Design review of a minibinder against a Lachnospiraceae HTH iclR-type domain-containing protein

This site asks a binder to cover hydrophobic side chains while accommodating the polar groups beside them. The target, an HTH iclR-type domain-containing protein from Lachnospiraceae, presents adjacent phenylalanines and a glutamate on one loop, an isoleucine and a glutamine on another, and a further glutamate on a helix.

Target sequence: MELNRTDYIILKLLKKKKCTSFFEGMTLQEIMDVTQTTRPTTYRKMMNMKEMGYVEKGCKSIQADTFYLLDKGINFIERKGEVEHD

Starting binder: NNVNEEFEIEAFRRDPETGELEPVTVRVKREGDVLTFDIEGRIIKVRLPRPSKERVKNVINFAAGQILEARSEEEAVEKMMETYRKHGLEVLEV

Modelled complex:
């Protein structure tokens, strides 16, 4: 499944917030507050990006899953940024 | 890192018989890269490498989650320690 604009926005958000390790992730609600997408849609996007290797689940924040970038996600955003500035 | 702060959070434990939530005061002290949790007198002290506001928040909220979900305070502490050790924290005191 290809990444769309909203997926890209989520990855950029995670990078901007430096969500790159197990204890440095964002909850689904925190992501939704920025993307303004519904919970089912946002969850599906996060699980798809996790399957694709861009993100992983971090620690539980109380009862909520958190998500953080893996190297593949970081590299994807860095390469996208290079193209957009050209 | 010379951050020094101390505060309380209100966590909750689930009563195993009624399912109702009971408040639990957790005192948290941060001294640089060391976090001390005081959970109703039980002291847990960990070192968190490369601390940041976000990592500290998530470590604390993870603890609150274990207090909520565990069947006992002993189980909550065991799960905290297990996870903290697995992910690079040093458990200094239990």

All structures here are computed, and each outcome comes from comparing modelled interfaces rather than from measurement.

At the start, the binder's first helix runs past target Glu24, Glu30 and the stretch from Cys59 to Gln63. Both binder helices and a loop surround target Phe23, and the second helix also meets Phe22. Each design is made from, and compared with, the best so far, called the baseline.

The first design makes the swap I44L on a binder strand, where Ile44 has no lasting contact with the target. It is predicted to be harmless but brings no gain, so Ile44 stays. Leucine also makes no stable contact, which probably explains the indifference.

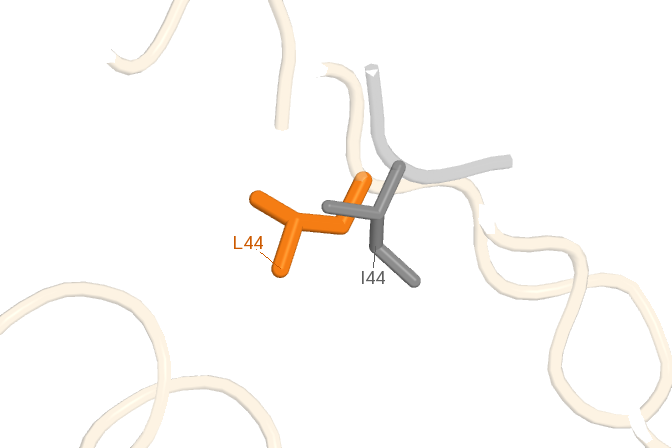
I44L has no target residue near enough to draw; close-ups show the old side chain in gray, the new in orange and target residues in blue. Each close-up shows one of several predicted models, with close polar atoms joined by dashes; the text follows the consensus of the predictions, so the two can differ.

Y84I replaces a second-helix tyrosine that rests against target Phe23. Predicted binding is far weaker, and the swap is dropped. The binder can no longer be placed reliably, so new contacts are unknown; a short, branched side chain may fail to support Phe23 as a ring does.

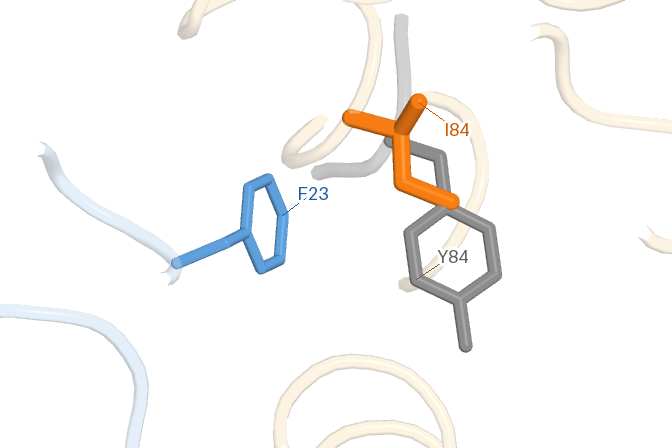
Y84I is shown with target Phe23.

A64N/Y84F changes the same tyrosine along with first-helix Ala64, which grazes target Ile62. The pair is predicted to be helpful and becomes the baseline. Asn64 now lies against Ile62, while Phe84 keeps a ring on Phe23. Fuller coverage of Ile62 or a less polar ring could account for the gain, but neither swap is tested alone.

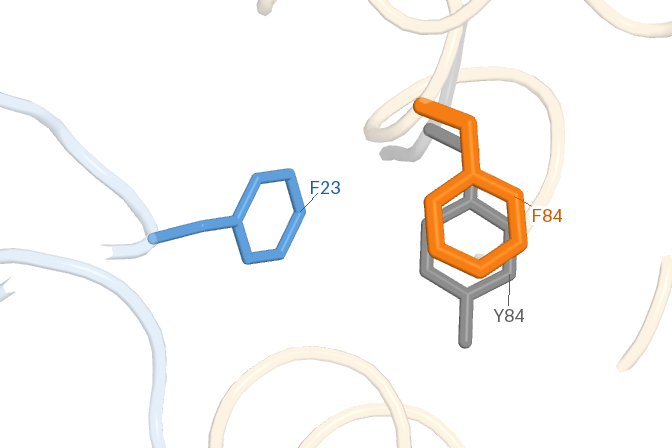
Y84F is shown with target Phe23.

In the binder's second helix, His87 touches target Phe22 and Phe23. H87N is predicted to diminish binding sharply and is not kept. Asparagine reaches only Phe22, and binder Asn58 loses a hydrogen bond to the backbone of target Gly25. The smaller side chain seems unable to span both rings.

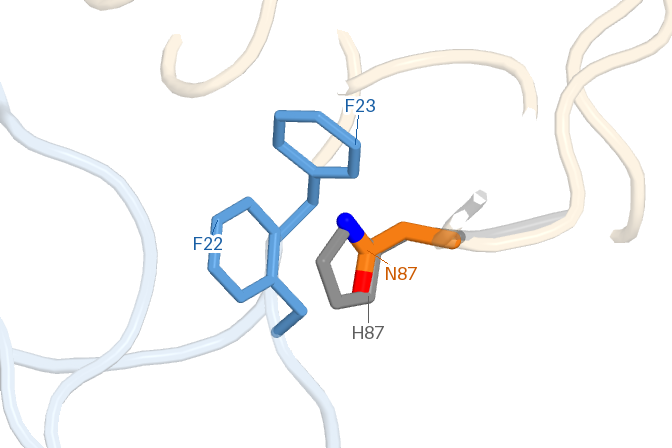
H87N appears beside target Phe22 and Phe23.

E54F/N58Q alters the first helix, where Glu54 sits near the like charge of target Glu30, and Asn58 contacts Phe23 and hydrogen-bonds to the Phe23 and Gly25 backbone. Predicted binding is much weaker, so neither swap stays. Phe54 meets target Cys19 and Glu24, but Gln58 lacks the bond to Phe23. Binder Lys57 also loses its salt bridge to Glu30, and His87 leaves Phe23. The longer amide may fit the backbone poorly, though either swap could be responsible.

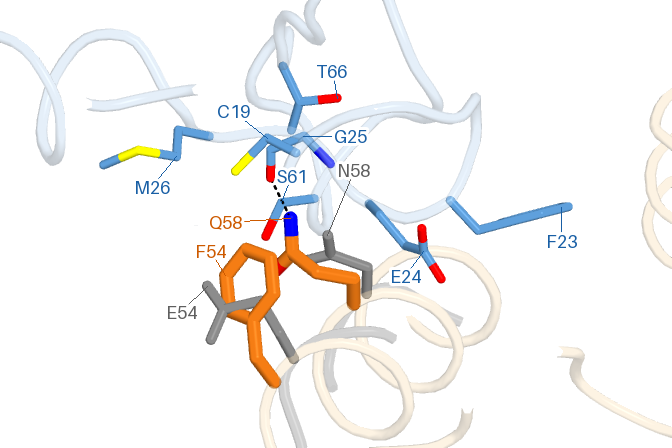
E54F/N58Q is shown with target residues including Cys19, Phe23, Glu24 and Gly25.

L68I reshapes a first-helix leucine that leans on target Gln63. This is predicted to be harmful, and Leu68 remains. Isoleucine only skims Ile62 and Gln63, and the bond from binder Asn58 to Gly25 disappears. Branching nearer the backbone probably leaves less bulk where Gln63 lies.

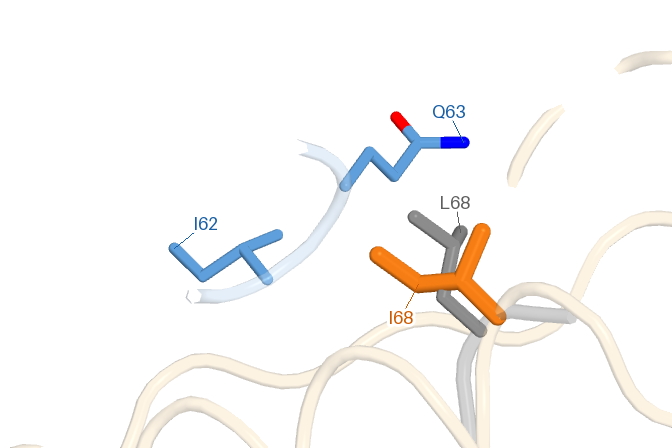
L68I appears beside target Ile62 and Gln63.

H87Y puts a larger ring in place of the histidine spanning target Phe22 and Phe23. On this baseline, predicted binding is far weaker, and histidine stays. Tyrosine still touches both phenylalanines, so the contacts do not explain the drop.

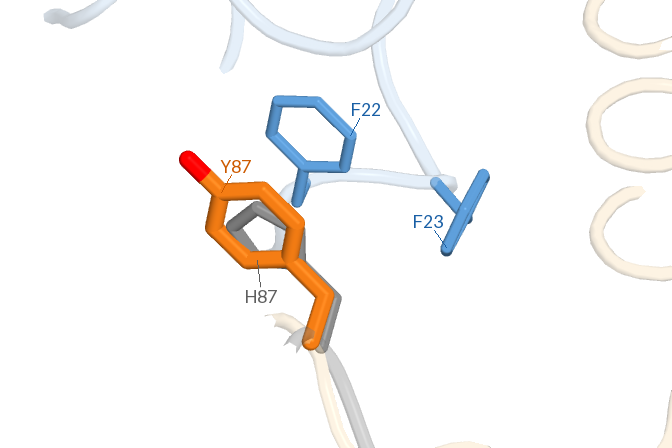
H87Y is shown with target Phe22 and Phe23.

V59Y/L68N changes first-helix Val59, which touches target Phe23, and Leu68, which touches Gln63. The combination is predicted to be very harmful and is set aside. Tyr59 keeps contact with Phe23, but binder His87 loses it, and Asn68 leaves Gln63 and merely brushes Ile62. Crowding near Phe23 and the missing leucine may both contribute.

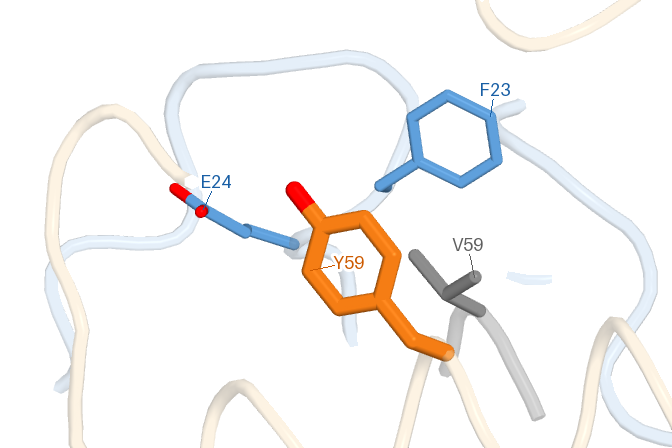
V59Y is shown with target Phe23 and Glu24.

Also in the first helix, R55K/G65N replaces Arg55, which lies against target Phe23 and forms a salt bridge with Glu24, and Gly65, which grazes Ile62. Together they are predicted to diminish binding greatly, and the baseline holds. No dependable bound arrangement emerges. Position 65 may have little room for a side chain, but the lysine's share cannot be separated.

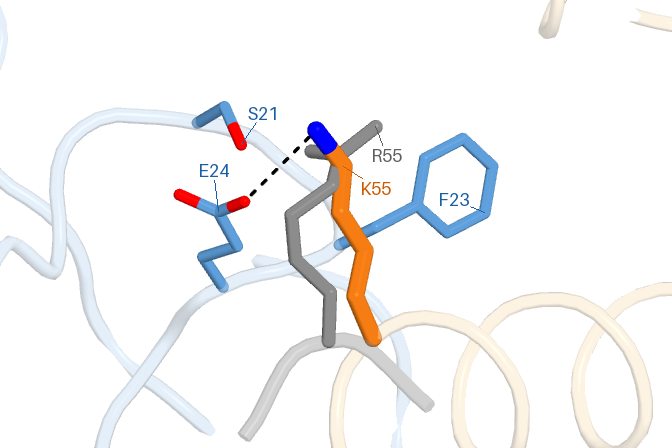
R55K appears with target Ser21, Phe23 and Glu24.

V59Y alone enlarges the valine beside target Phe23 while leaving Leu68 intact. Predicted binding is far weaker, so valine stays. Tyr59 touches Phe23, and binder Arg55 gains a hydrogen bond to the backbone of target Lys18, but binder Lys57, Asn58 and Asn64 lose their respective side-chain contacts with Glu30, Phe23 and Ile62. Such scattered losses suggest that the bulky ring shifts the helix against the target.

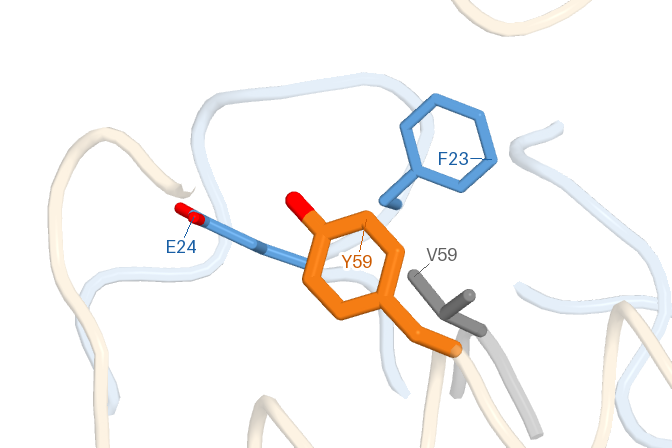
The single swap V59Y appears beside target Phe23 and Glu24.

R55M removes the charge from the residue that contacts target Phe23 and pairs with Glu24. The swap is predicted to boost binding and joins the baseline. Methionine touches both residues without the salt bridge, and Ser52, on a binder loop, now hydrogen-bonds to Glu24. A nonpolar chain may suit the edge of Phe23 better, with serine supplying the acid's polar partner.

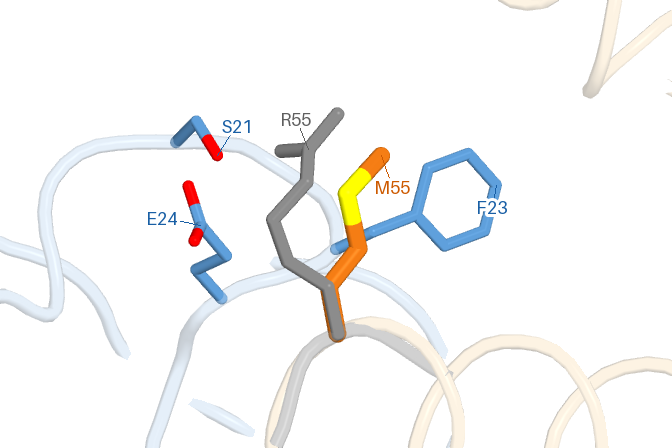
R55M is shown with target Ser21, Phe23 and Glu24.

E54R reverses the charge of the binder glutamate near target Glu30. Predicted binding is much stronger, and the swap is carried forward. Arg54 forms a salt bridge with Glu30, hydrogen-bonds to the Gly25 backbone and lies along Cys19 and Glu24. It likely turns repulsion into attraction, while its length lets it reach a backbone acceptor as well.

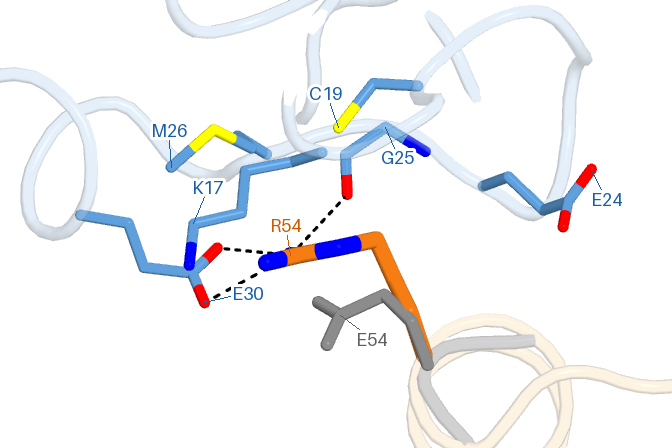
E54R is shown with target residues including Cys19, Glu24, Gly25 and Glu30.

N61D/H87Y changes the histidine on the target phenylalanines and first-helix Asn61, which touches target Ser61 and Ile62, hydrogen-bonding to the former and, backbone to backbone, to the latter. Predicted binding is essentially unchanged, and the baseline stands. Both new residues preserve these contacts, although binder Met55 leaves Phe23. Aspartate's similar shape may let it stand in for asparagine.

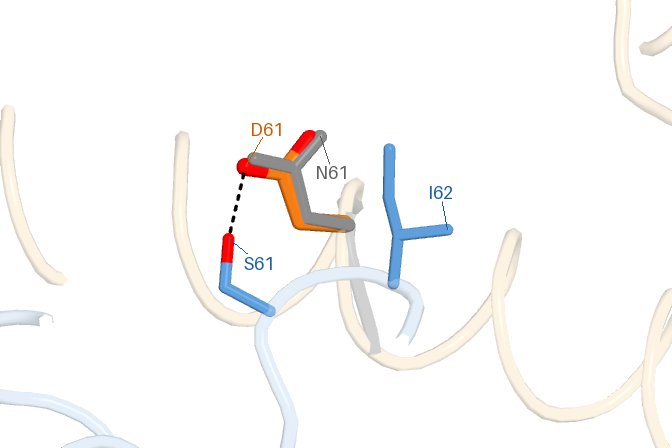
N61D appears beside target Ser61 and Ile62.

R54T/N61M replaces the arginine reaching target Cys19, Glu24, Gly25 and Glu30, along with the asparagine on Ser61 and Ile62. The design is predicted to be harmful to binding and is dropped. Thr54 touches only Glu24, Met61 keeps its packing and backbone bond but loses the hydrogen bond to Ser61, and Met55 parts from Phe23. Lost polar contacts at either swapped position are a plausible cause.

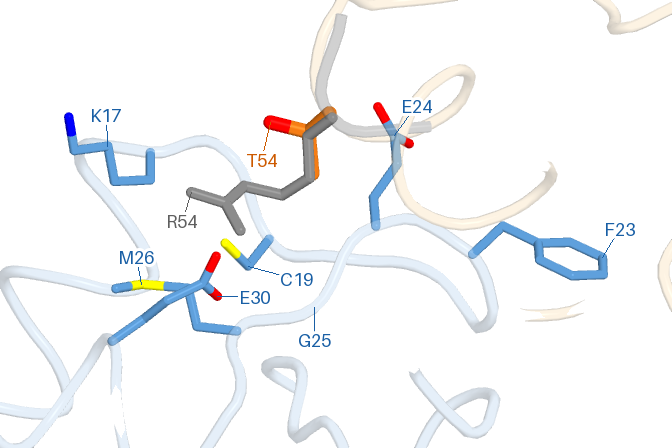
R54T is shown with target residues including Cys19, Glu24, Gly25 and Glu30.

G65L/H87M puts hydrophobic chains in place of the glycine skimming target Ile62 and the histidine on Phe22 and Phe23. Predicted binding is far weaker, and neither is kept. Leu65 meets target Lys60 and Ile62, Met87 touches both rings, and binder Arg50 gains polar contacts with Lys18, Thr20 and Glu24. However, binder Ser52, Arg54 and Asn61 lose their hydrogen bonds to Glu24, Gly25 and Ile62, respectively. Bulk at position 65 may pry the backbones apart, though no design isolates it.

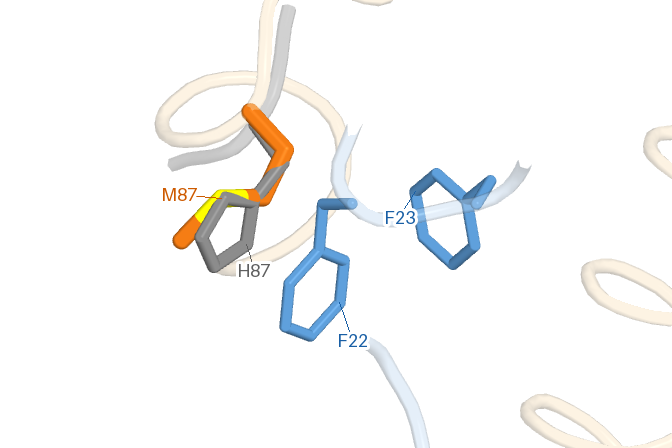
H87M appears beside target Phe22 and Phe23.

M55I exchanges the methionine on target Phe23 and Glu24 for a branched residue. It is predicted to be harmless, with no advantage to displace Met55. Isoleucine keeps both contacts, while binder Arg50 replaces Ser52 as the polar partner of Glu24. Either nonpolar shape appears to serve.

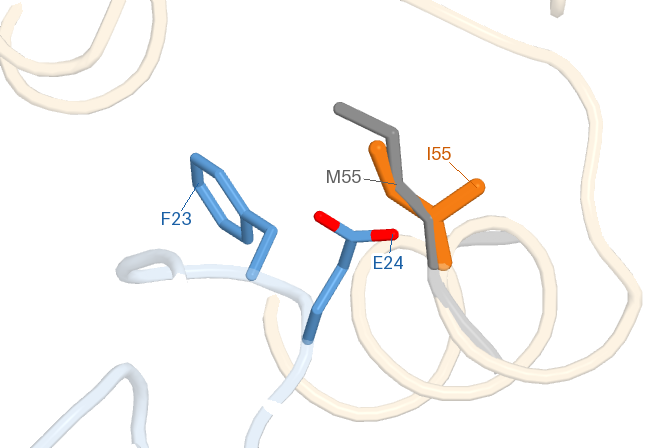
M55I is shown with target Phe23 and Glu24.

H87Y again replaces the histidine on target Phe22 and Phe23, now in a baseline carrying Arg54 and Met55. Predicted binding holds about level, and His87 is retained. Tyrosine touches both rings, while Met55 loses Phe23. The contrast with the earlier result suggests that tolerance depends on the rest of the interface, although the contacts do not show how.

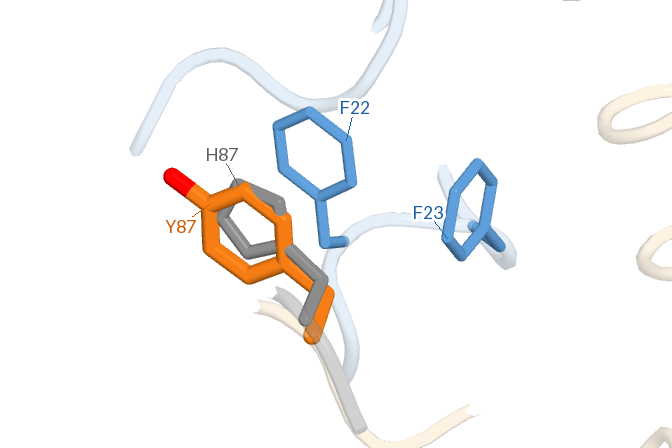
H87Y appears with target Phe22 and Phe23.

L89I alters a binder loop leucine that borders target Phe23. The predicted effect is neutral, so Leu89 stays. Isoleucine maintains the contact, Met55 slips off Phe23, and Arg50 takes over from Ser52 at Glu24. The loop may have enough freedom to accept either branching pattern.

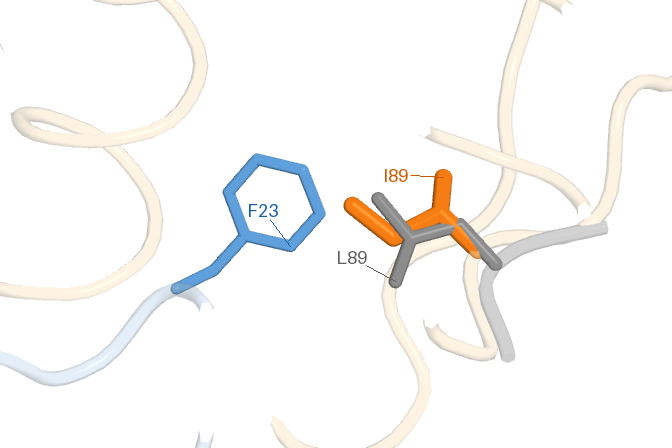
L89I is shown with target Phe23.

M55R restores arginine where methionine touches target Phe23 and Glu24. Predicted binding is weaker, and methionine remains. Arg55 contacts only Glu24 and does not recover its salt bridge, supporting the inference that nonpolar character is worth more here than charge.

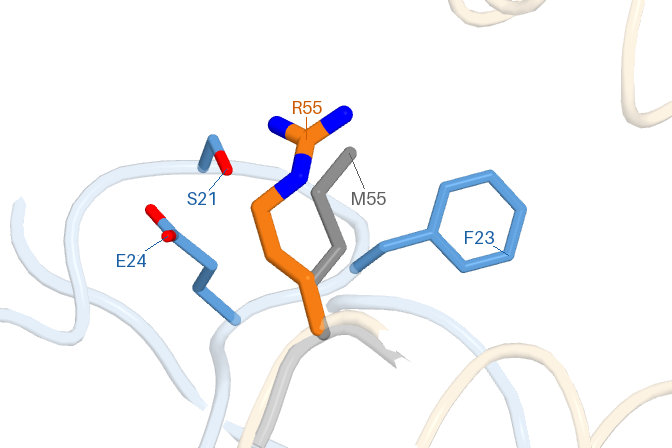
M55R appears with target Ser21, Phe23 and Glu24.

The best design in the series carries E54R/R55M/A64N/Y84F. Its interface is modelled with confidence, and its predicted binding is far stronger than that of the start.

Final binder: NNVNEEFEIEAFRRDPETGELEPVTVRVKREGDVLTFDIEGRIIKVRLPRPSKRMVKNVINFANGQILEARSEEEAVEKMMETFRKHGLEVLEV

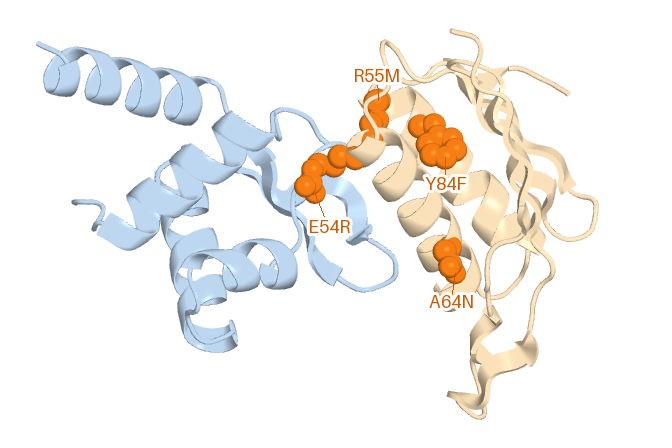
The final complex shows the target in pale blue, the binder in pale orange and side chains that differ from the start as orange spheres.

The predictions favor a closely fitted, largely nonpolar pocket around target Phe23: methionine or isoleucine at binder position 55, compact Val59, an aromatic ring at 84, and leucine or isoleucine at 89. His87 spans Phe22 and Phe23, and tyrosine matches it only in the later baseline. Binder Phe62, Thr83 and Glu69 also contact the target but are untested.

Around that pocket, the predictions favor arginine at 54, facing target Glu30 alongside Lys57; this swap gives the largest predicted gain. They support keeping Asn58 against the target backbone, asparagine or perhaps aspartate at 61 for target Ser61, and Leu68 against Gln63. Asn64 on Ile62 is supported only together with Phe84. They argue against glutamate at 54, arginine at 55, tyrosine at 59, isoleucine at 68 or 84, and asparagine at 87. Lengthening Asn58 or adding a side chain at Gly65 also looks risky, though that evidence comes only from paired swaps.